# Tuning a helical minibinder against FAD synthase

The target is FAD synthase from Candidatus Magasanikbacteria, an enzyme that makes the cofactor FAD. The binding site combines largely hydrophobic strands with surrounding loops and helices that carry aromatic, polar and charged side chains.

Target sequence: MKKIMVFGTFDIFHYGHLQLLKQAKKLGDHLTVVIARDENVIKIKKIKPYHTEKERMEIMESLKMIDSAILGDKKDVYKVIKQEKPDVIALGYDQNVFVDKLENYLKKEKINSIIVRLKPYKEKRLKSRLIKISGNNIQN

The binder has 68 residues, and its first helix makes most of the contacts, helped by a second.

Starting sequence: SEEEKEERINQLIMYILKLIFDIVDLQILIEYYGERGDKEMKEYYEERYEEDKEDLQELIDELEEVEQ

Predicted starting complex, target first:
């Protein structure tokens, strides 16, 4: 069983979130979502999330593709990683400098997870391309 | 101390991961409202995106300083 882990706030769920999570699920068999704690969001953003951490966790648990939703640790980022022992940590961000640093810190903690970068969601204008190909539809 | 240094590094990693995911969320919302032609909401989320990118860079800079 290949275990995938993603981190996030997931405050207001959106279709793009669904597509990102689908990418992550395709990397393995078991997808765990780690929900950011309210207190840590407030420390960083100075703004309270719209939903509480328990509400955000419950919303994530209701999605069929998510096998487990858990609260992150307030102080130790490695705690949930060491408990769940994911094979893959999936990140939707592609900044190389931090990814390299995170890989080094995981190695120092003797965590065997690899980091996979997810592609951002990008909408395509399928209808515009169909109109070009089937120009005779205009006559109706 | 070394223990205080390690604790701060752990906190910074946690905050950076949080901001990274927020930036991804904002990119999704910017694309969504841009496609719908909602200029006001697109610009609102673009401002939040730029703010989060600045915050992220500050945290990364601090992480590098603490590592020294």
């Amino acid at each position: 069983m290949k275990k995938i882990m993603v981190f996030g706030t997931f405050d207001i769920f959106h279709y793009g979130h669904l597509q990102l999570l689908k990418q992550a699920k395709k990397l393995g068999d078991h997808l765990t979502v780690v929900i950011a704690r309210d207190e840590n969001v407030i420390k960083i953003k100075k703004i309270k999330p719209y939903h509480t951490e328990k509400e955000r966790m419950e919303i994530m648990e209701s999605l069929k593709m998510i096998d487990s939703a858990i609260l992150g640790d307030k102080k130790d980022v490695y705690k949930v990683i060491k408990q769940e022992k994911p094979d893959v940590i999936a990140l939707g961000y592609d900044q190389n400098v931090f990814v390299d640093k995170l890989e080094n810190y995981l190695k120092k903690e003797k965590i065997n997870s690899i980091i996979v970068r997810l592609k951002p969601y990008k909408e395509k204008r399928l209808k515009s391309r169909l109109i070009k190909i089937s120009g005779n539809n205009i006559q109706n | 101390s070394e223990e205080e240094k390690e604790e701060r590094i752990n906190q910074l990693i946690m905050y950076i991961l949080k901001l990274i995911f927020d930036i991804v969320d904002l990119q999704i919302l910017i694309e969504y409202y841009g496609e719908r032609g909602d200029k006001e909401m697109k610009e609102y989320y673009e401002e939040r995106y730029e703010e989060d990118k600045e915050d992220l860079q500050e945290l990364i800079d601090e992480l590098e300083e603490v590592e020294q």

All structures and binding outcomes here are computational predictions, and none has been measured. Each design is compared with the parent sequence, meaning the best one so far, and mutations are carried forward only where stated.

## The middle and far end of the first helix

The first design makes I20→M, at an isoleucine that rests against target Y93 and F98. Of the two sequences, the variant is the better predicted binder, and it becomes the parent. M20 keeps target F98 and trades Y93 for the strand residue L91, suggesting that a longer, flexible side chain reaches deeper into the site.

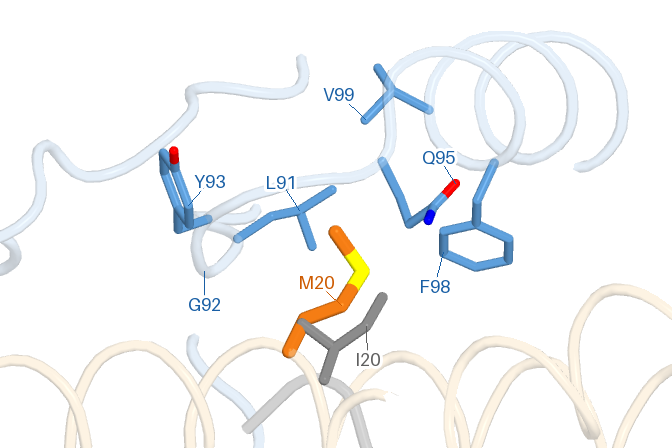
I20→M, with the old side chain in gray, the new one in orange and target residues, including L91, Y93 and F98, in blue. The close-ups each come from a single predicted structure, whose polar contacts are dashed; the text follows the consensus of the predictions, so the two can differ.

Next come Q27→L and L56→H. Binder Q27 grazes target Y93 and P120, while L56, on the second helix, grazes target Q95. Relative to the parent sequence, the pair seems to leave predicted complex formation unaffected. H56 meets target Y93 and hydrogen-bonds to Q95, but contacts lost elsewhere may offset this.

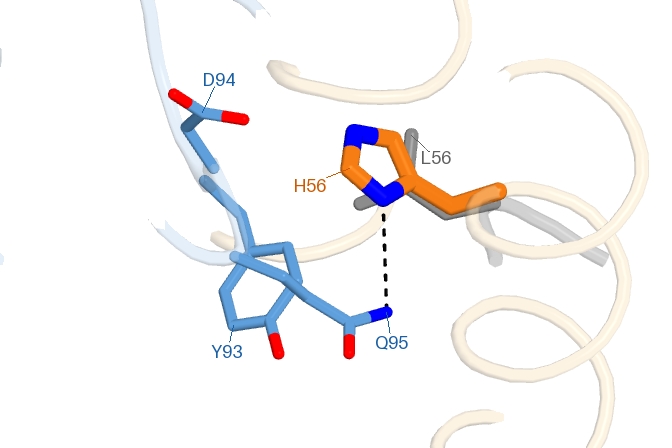
L56→H beside target Y93, D94 and Q95.

I28→E and L29→H replace an isoleucine lying against target G16, L20 and Y121 and a leucine touching target H14. Computationally, this design binds less favorably than the parent. E28 hydrogen-bonds to the backbone of target Y121 and H29 to target H14, but position 28 loses target L20. The new bonds may not repay the cost of stripping water from polar groups, though neither mutation can be blamed alone.

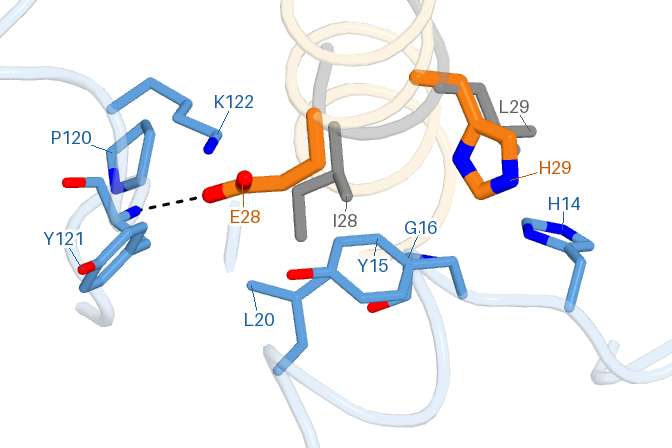
I28→E and L29→H among target H14, G16, L20, P120 and Y121.

E35→R reverses the charge of a residue with no steady target contact in the parent. Our model suggests that it does not affect recognition of the target. R35 reaches target E123 and K127, but such peripheral contacts, with one residue of each charge, probably add little.

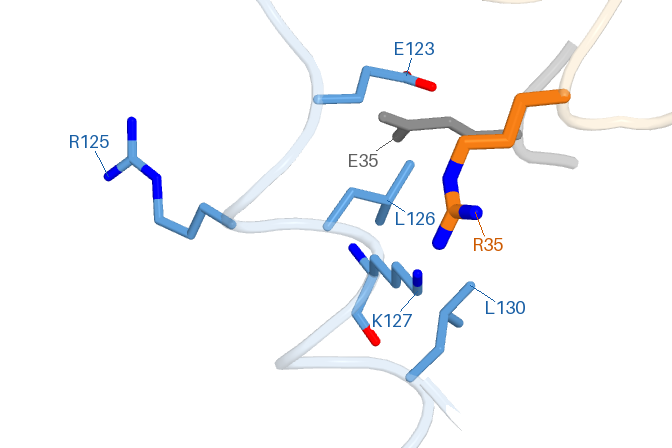
E35→R near target E123 and K127.

## The strands and the neighboring rim

K18→Y replaces a lysine that touches target G8, A36, V41 and I44, hydrogen-bonds to T9 and sits near the like charge of K45. Between parent and variant, the predicted better binder is the variant, so Y18 is kept. The ring lies against target F7, G8, V34, I35, A36 and I44. It probably suits this hydrophobic pocket better than a charged group, while also removing the repulsion.

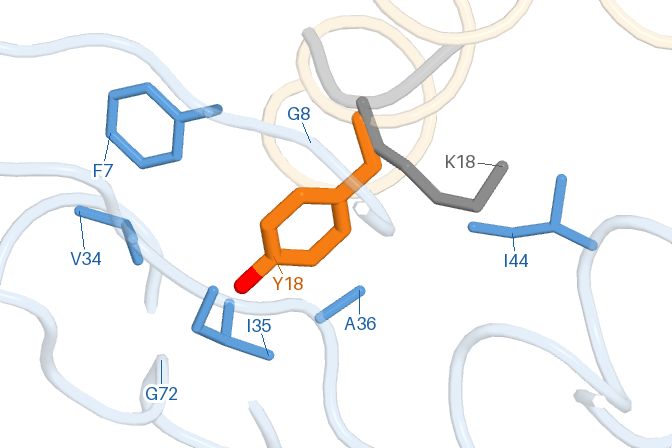
K18→Y among target F7, G8, V34, I35, A36 and I44.

N10→E alters an asparagine resting on target Y78. Relative to the parent, modelled complex formation seems unchanged. E10 keeps that contact and sits near the acidic target residues D76 and E109, a repulsion that is apparently tolerated.

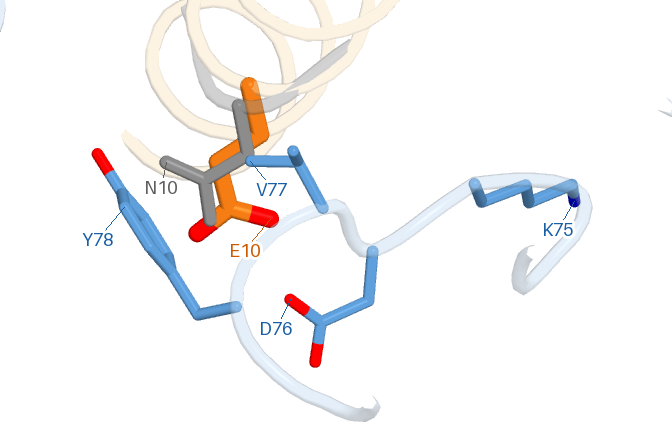
N10→E near target D76 and Y78.

N10→V puts a small hydrophobic residue in place of the same asparagine. In the computation, it binds comparably to the parent. V10 touches target D76 and Y78. With amide, acid and hydrocarbon faring alike, this position appears permissive.

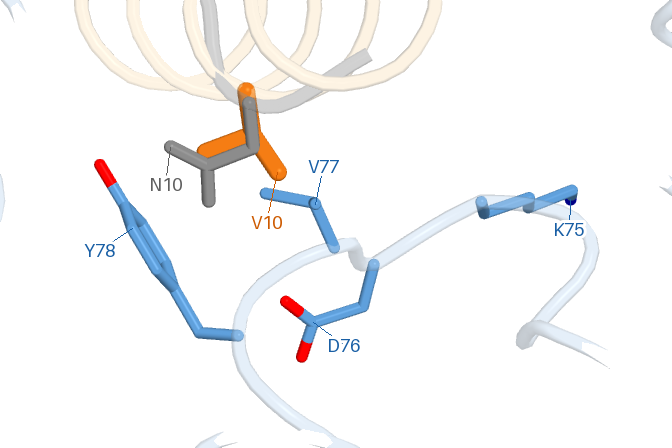
N10→V near target D76 and Y78.

Another design combines Q11→M, Y15→H and R36→W. Binder Q11 brushes target K74 and K75, binder Y15 lies against target N40, K43 and I44, and binder R36 has no lasting contact. The model suggests that recognition stays about the same. M11 settles against target K75, H15 keeps the tyrosine's partners and hydrogen-bonds to target N40, and W36 finds no partner. The rim's contacts are largely preserved, which may explain the tie.

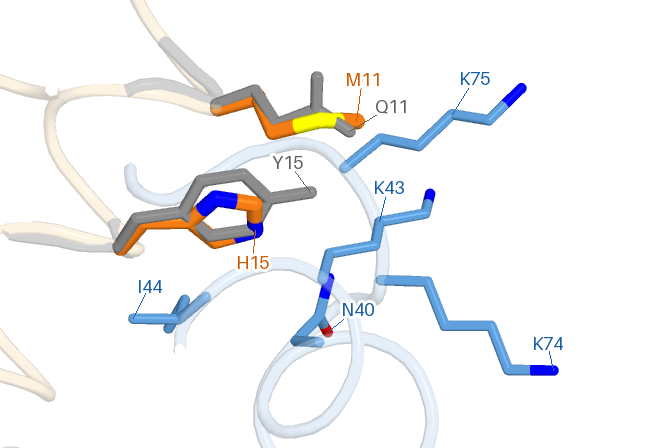
Y15→H and Q11→M with target N40, K43, I44, K74 and K75.

Y18→T, L19→W and E67→L arrive together. Binder Y18 occupies the strand pocket, L19 touches target I44, and E67 forms a salt bridge with target K101 and a hydrogen bond with Y105. Of the two sequences, the parent is by far the better predicted binder. T18 retains only target G8, W19 spans target I44 and K45, and L67 keeps its neighbors but loses both polar bonds. The emptied pocket and the lost bonds are plausible causes that this design cannot separate.

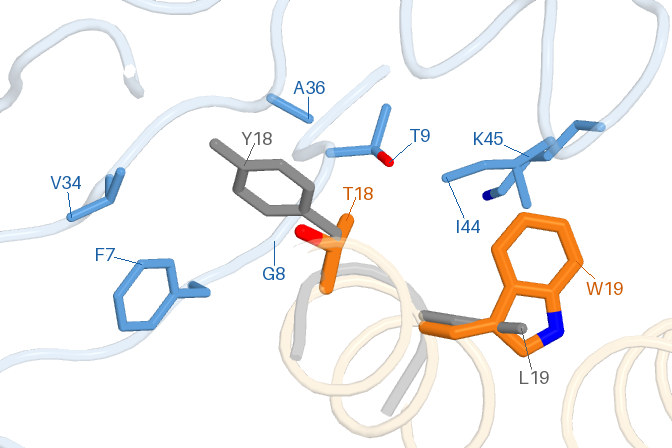
Y18→T and L19→W with target F7, G8, A36, I44 and K45.

L19→I reshapes the leucine that touches target I44. Against the parent, it seems to leave predicted complex formation unaffected. I19 only skims target I44 and K45, so snug packing here may be dispensable.

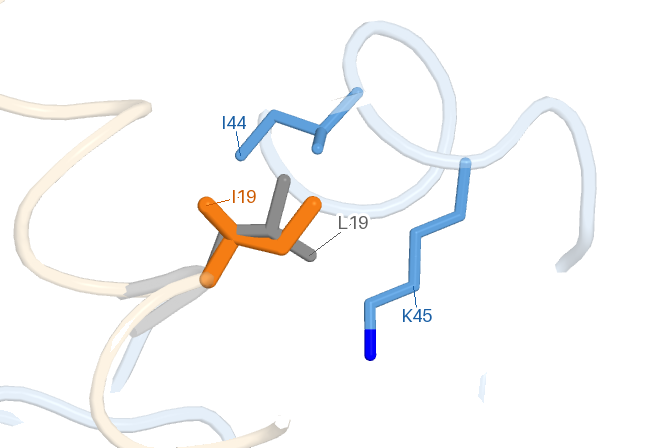
L19→I beside target I44 and K45.

## Around the target's histidines and nearby loops

Y32→L and G34→A change two residues without steady target contacts. Computationally, this design binds more favorably than the parent, and both mutations are carried forward. L32 only brushes target Y15 and K122, and A34 has no partner, so their own contacts do not explain the gain. Alanine may stabilize the helix relative to glycine. Elsewhere, binder M20, F21 and D25 gain contacts, while D22 loses its hydrogen bonds to target T9.

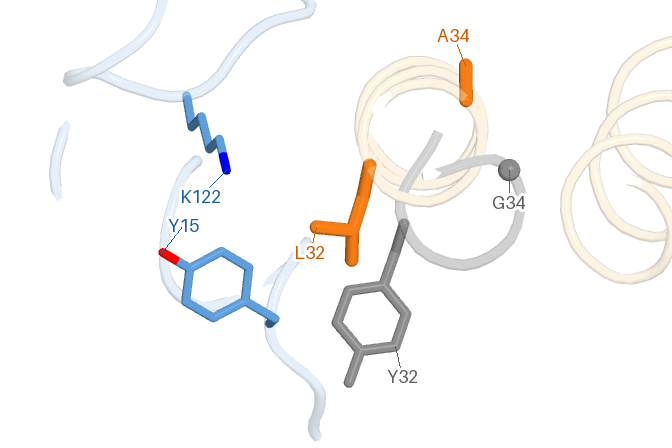
Y32→L and G34→A, shown with target Y15 and K122.

The next design carries I23→L, Q27→F and E67→V. In the parent, I23 touches target Y93, Q27 touches target Y93 and P120, and E67 bonds to target K101 and Y105. Our model suggests that the combination greatly hinders recognition. L23 keeps its partner, but F27 loses steady contact and V67 only grazes target Y105. Both designs lacking E67 fare much worse, hinting that its polar bonds matter, although neither isolates it.

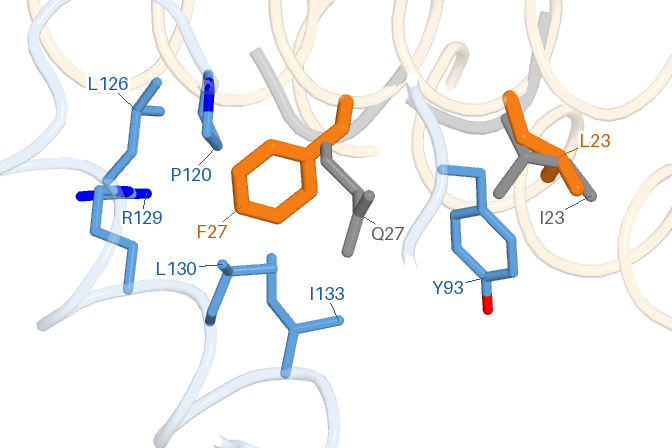
Q27→F and I23→L, shown with target residues including Y93 and P120.

L29→K places a positive charge where leucine meets target H14. Of the two, the parent is predicted to bind better. K29 still touches that histidine, while binder M20 loses target G92 and binder D25 loses target G16. Together with the earlier design containing H29, this suggests that position 29 prefers a nonpolar side chain.

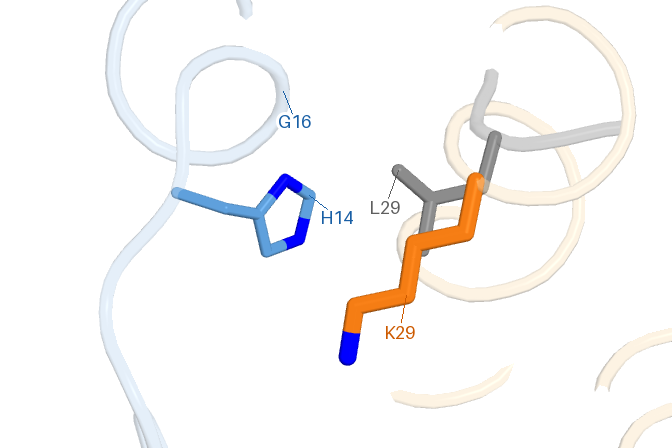
L29→K beside target H14 and G16.

## Along the length of the binding face

M14→L, D22→E and L29→M span much of the first helix. Binder M14 touches target K75 and V77, D22 forms a salt bridge with target K45, and L29 rests on target H14. Relative to the parent, the trio seems to favor predicted complex formation, and all three are kept. L14 contacts target F7 and V77, E22 preserves the salt bridge, and M29 extends across target H14, Y15 and G16. Better nonpolar packing is a reasonable explanation, but no single mutation can take the credit.

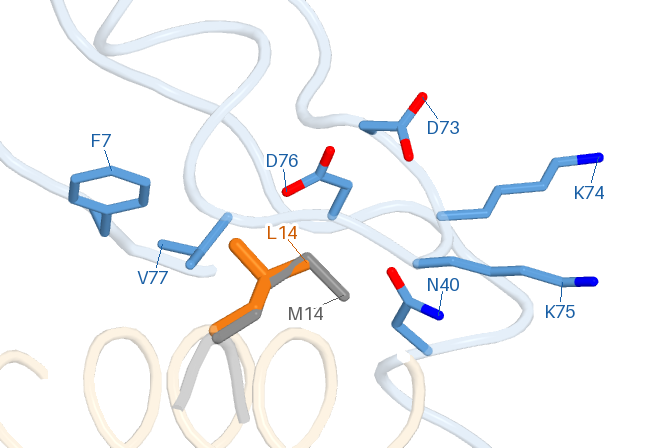
M14→L among target F7, K75 and V77.

Y15→L and I60→L follow. Binder Y15 hydrogen-bonds to target N40 and touches K43 and I44, while binder I60 meets target Q95. In the computation, the variant binds comparably to the parent. L15 gives up the hydrogen bond and target K43, whereas L60 adds target F98, so losses and gains may cancel.

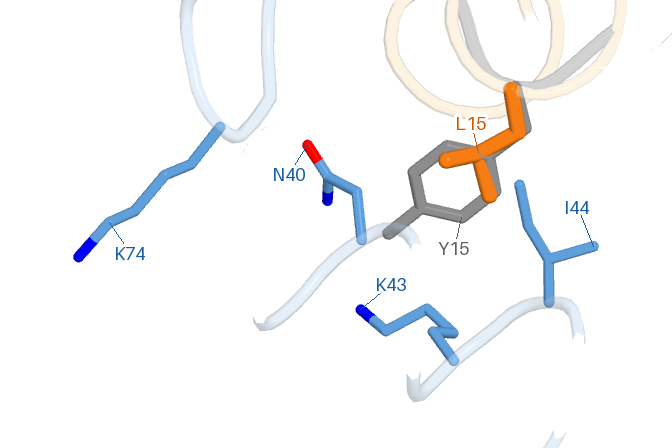
Y15→L beside target N40, K43 and I44.

I23→V shortens a residue that has no steady target contact in the current parent. The model suggests no effect on recognition. V23 likewise has no partner, which probably makes the missing methyl group unimportant.

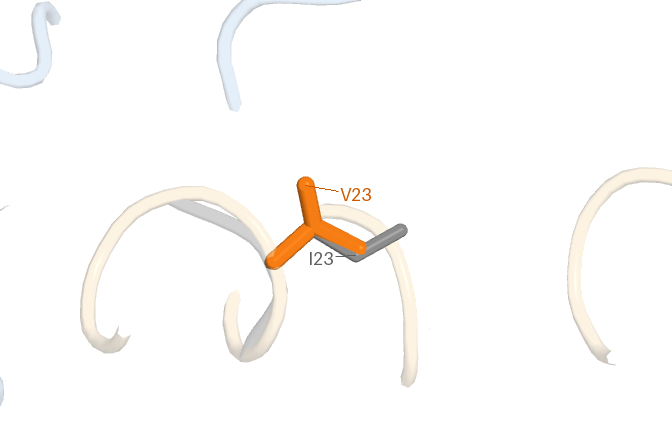
I23→V, with no target residue close enough to be drawn.

## What the target wants from a binder

The best design overall carries M14→L, K18→Y, I20→M, D22→E, L29→M, Y32→L and G34→A. It is predicted to bind far better than the starting sequence, with a confidently modelled interface.

Final sequence: SEEEKEERINQLILYILYLMFEIVDLQIMIELYAERGDKEMKEYYEERYEEDKEDLQELIDELEEVEQ

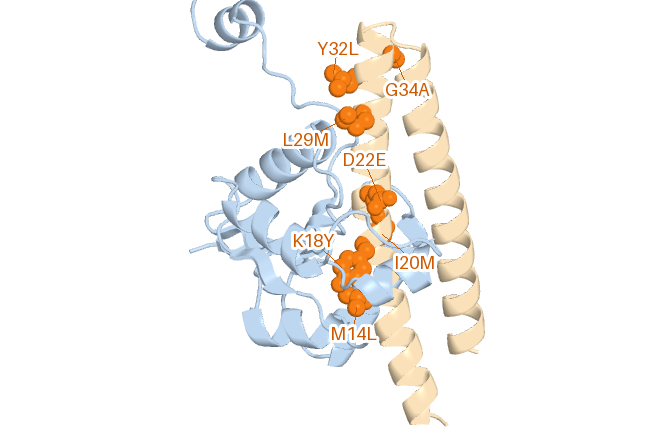
The final complex, with the target in pale blue, the binder in pale orange and the side chains that differ from the start as orange spheres.

The predictions favor a first helix that reaches the target's strands with sizable hydrophobic side chains. The clearest evidence is for tyrosine at binder position 18, against target F7, G8, I35 and A36, and methionine at 20, against target L91 and F98. Binder I13, L17, F21 and V24 extend this face but are never varied. Binder L14, E22, M29, L32 and A34 are supported only as parts of combinations.

Polar contacts flank this core: binder D25 hydrogen-bonds to target H14 and H17, binder E22 and D52 pair with target K45, and binder E67 holds target K101 and Y105. Binder positions 10, 15 and 35 accept the substitutions tried without predicted gain.

The predictions argue against lysine at binder position 29. Less certainly, because the mutations come in groups, they also disfavor polar residues at 28 and 29, a small residue at 18, phenylalanine at 27 and a hydrophobic replacement for E67. Overall, they reward fitting the hydrophobic site more than adding hydrogen bonds at its edge.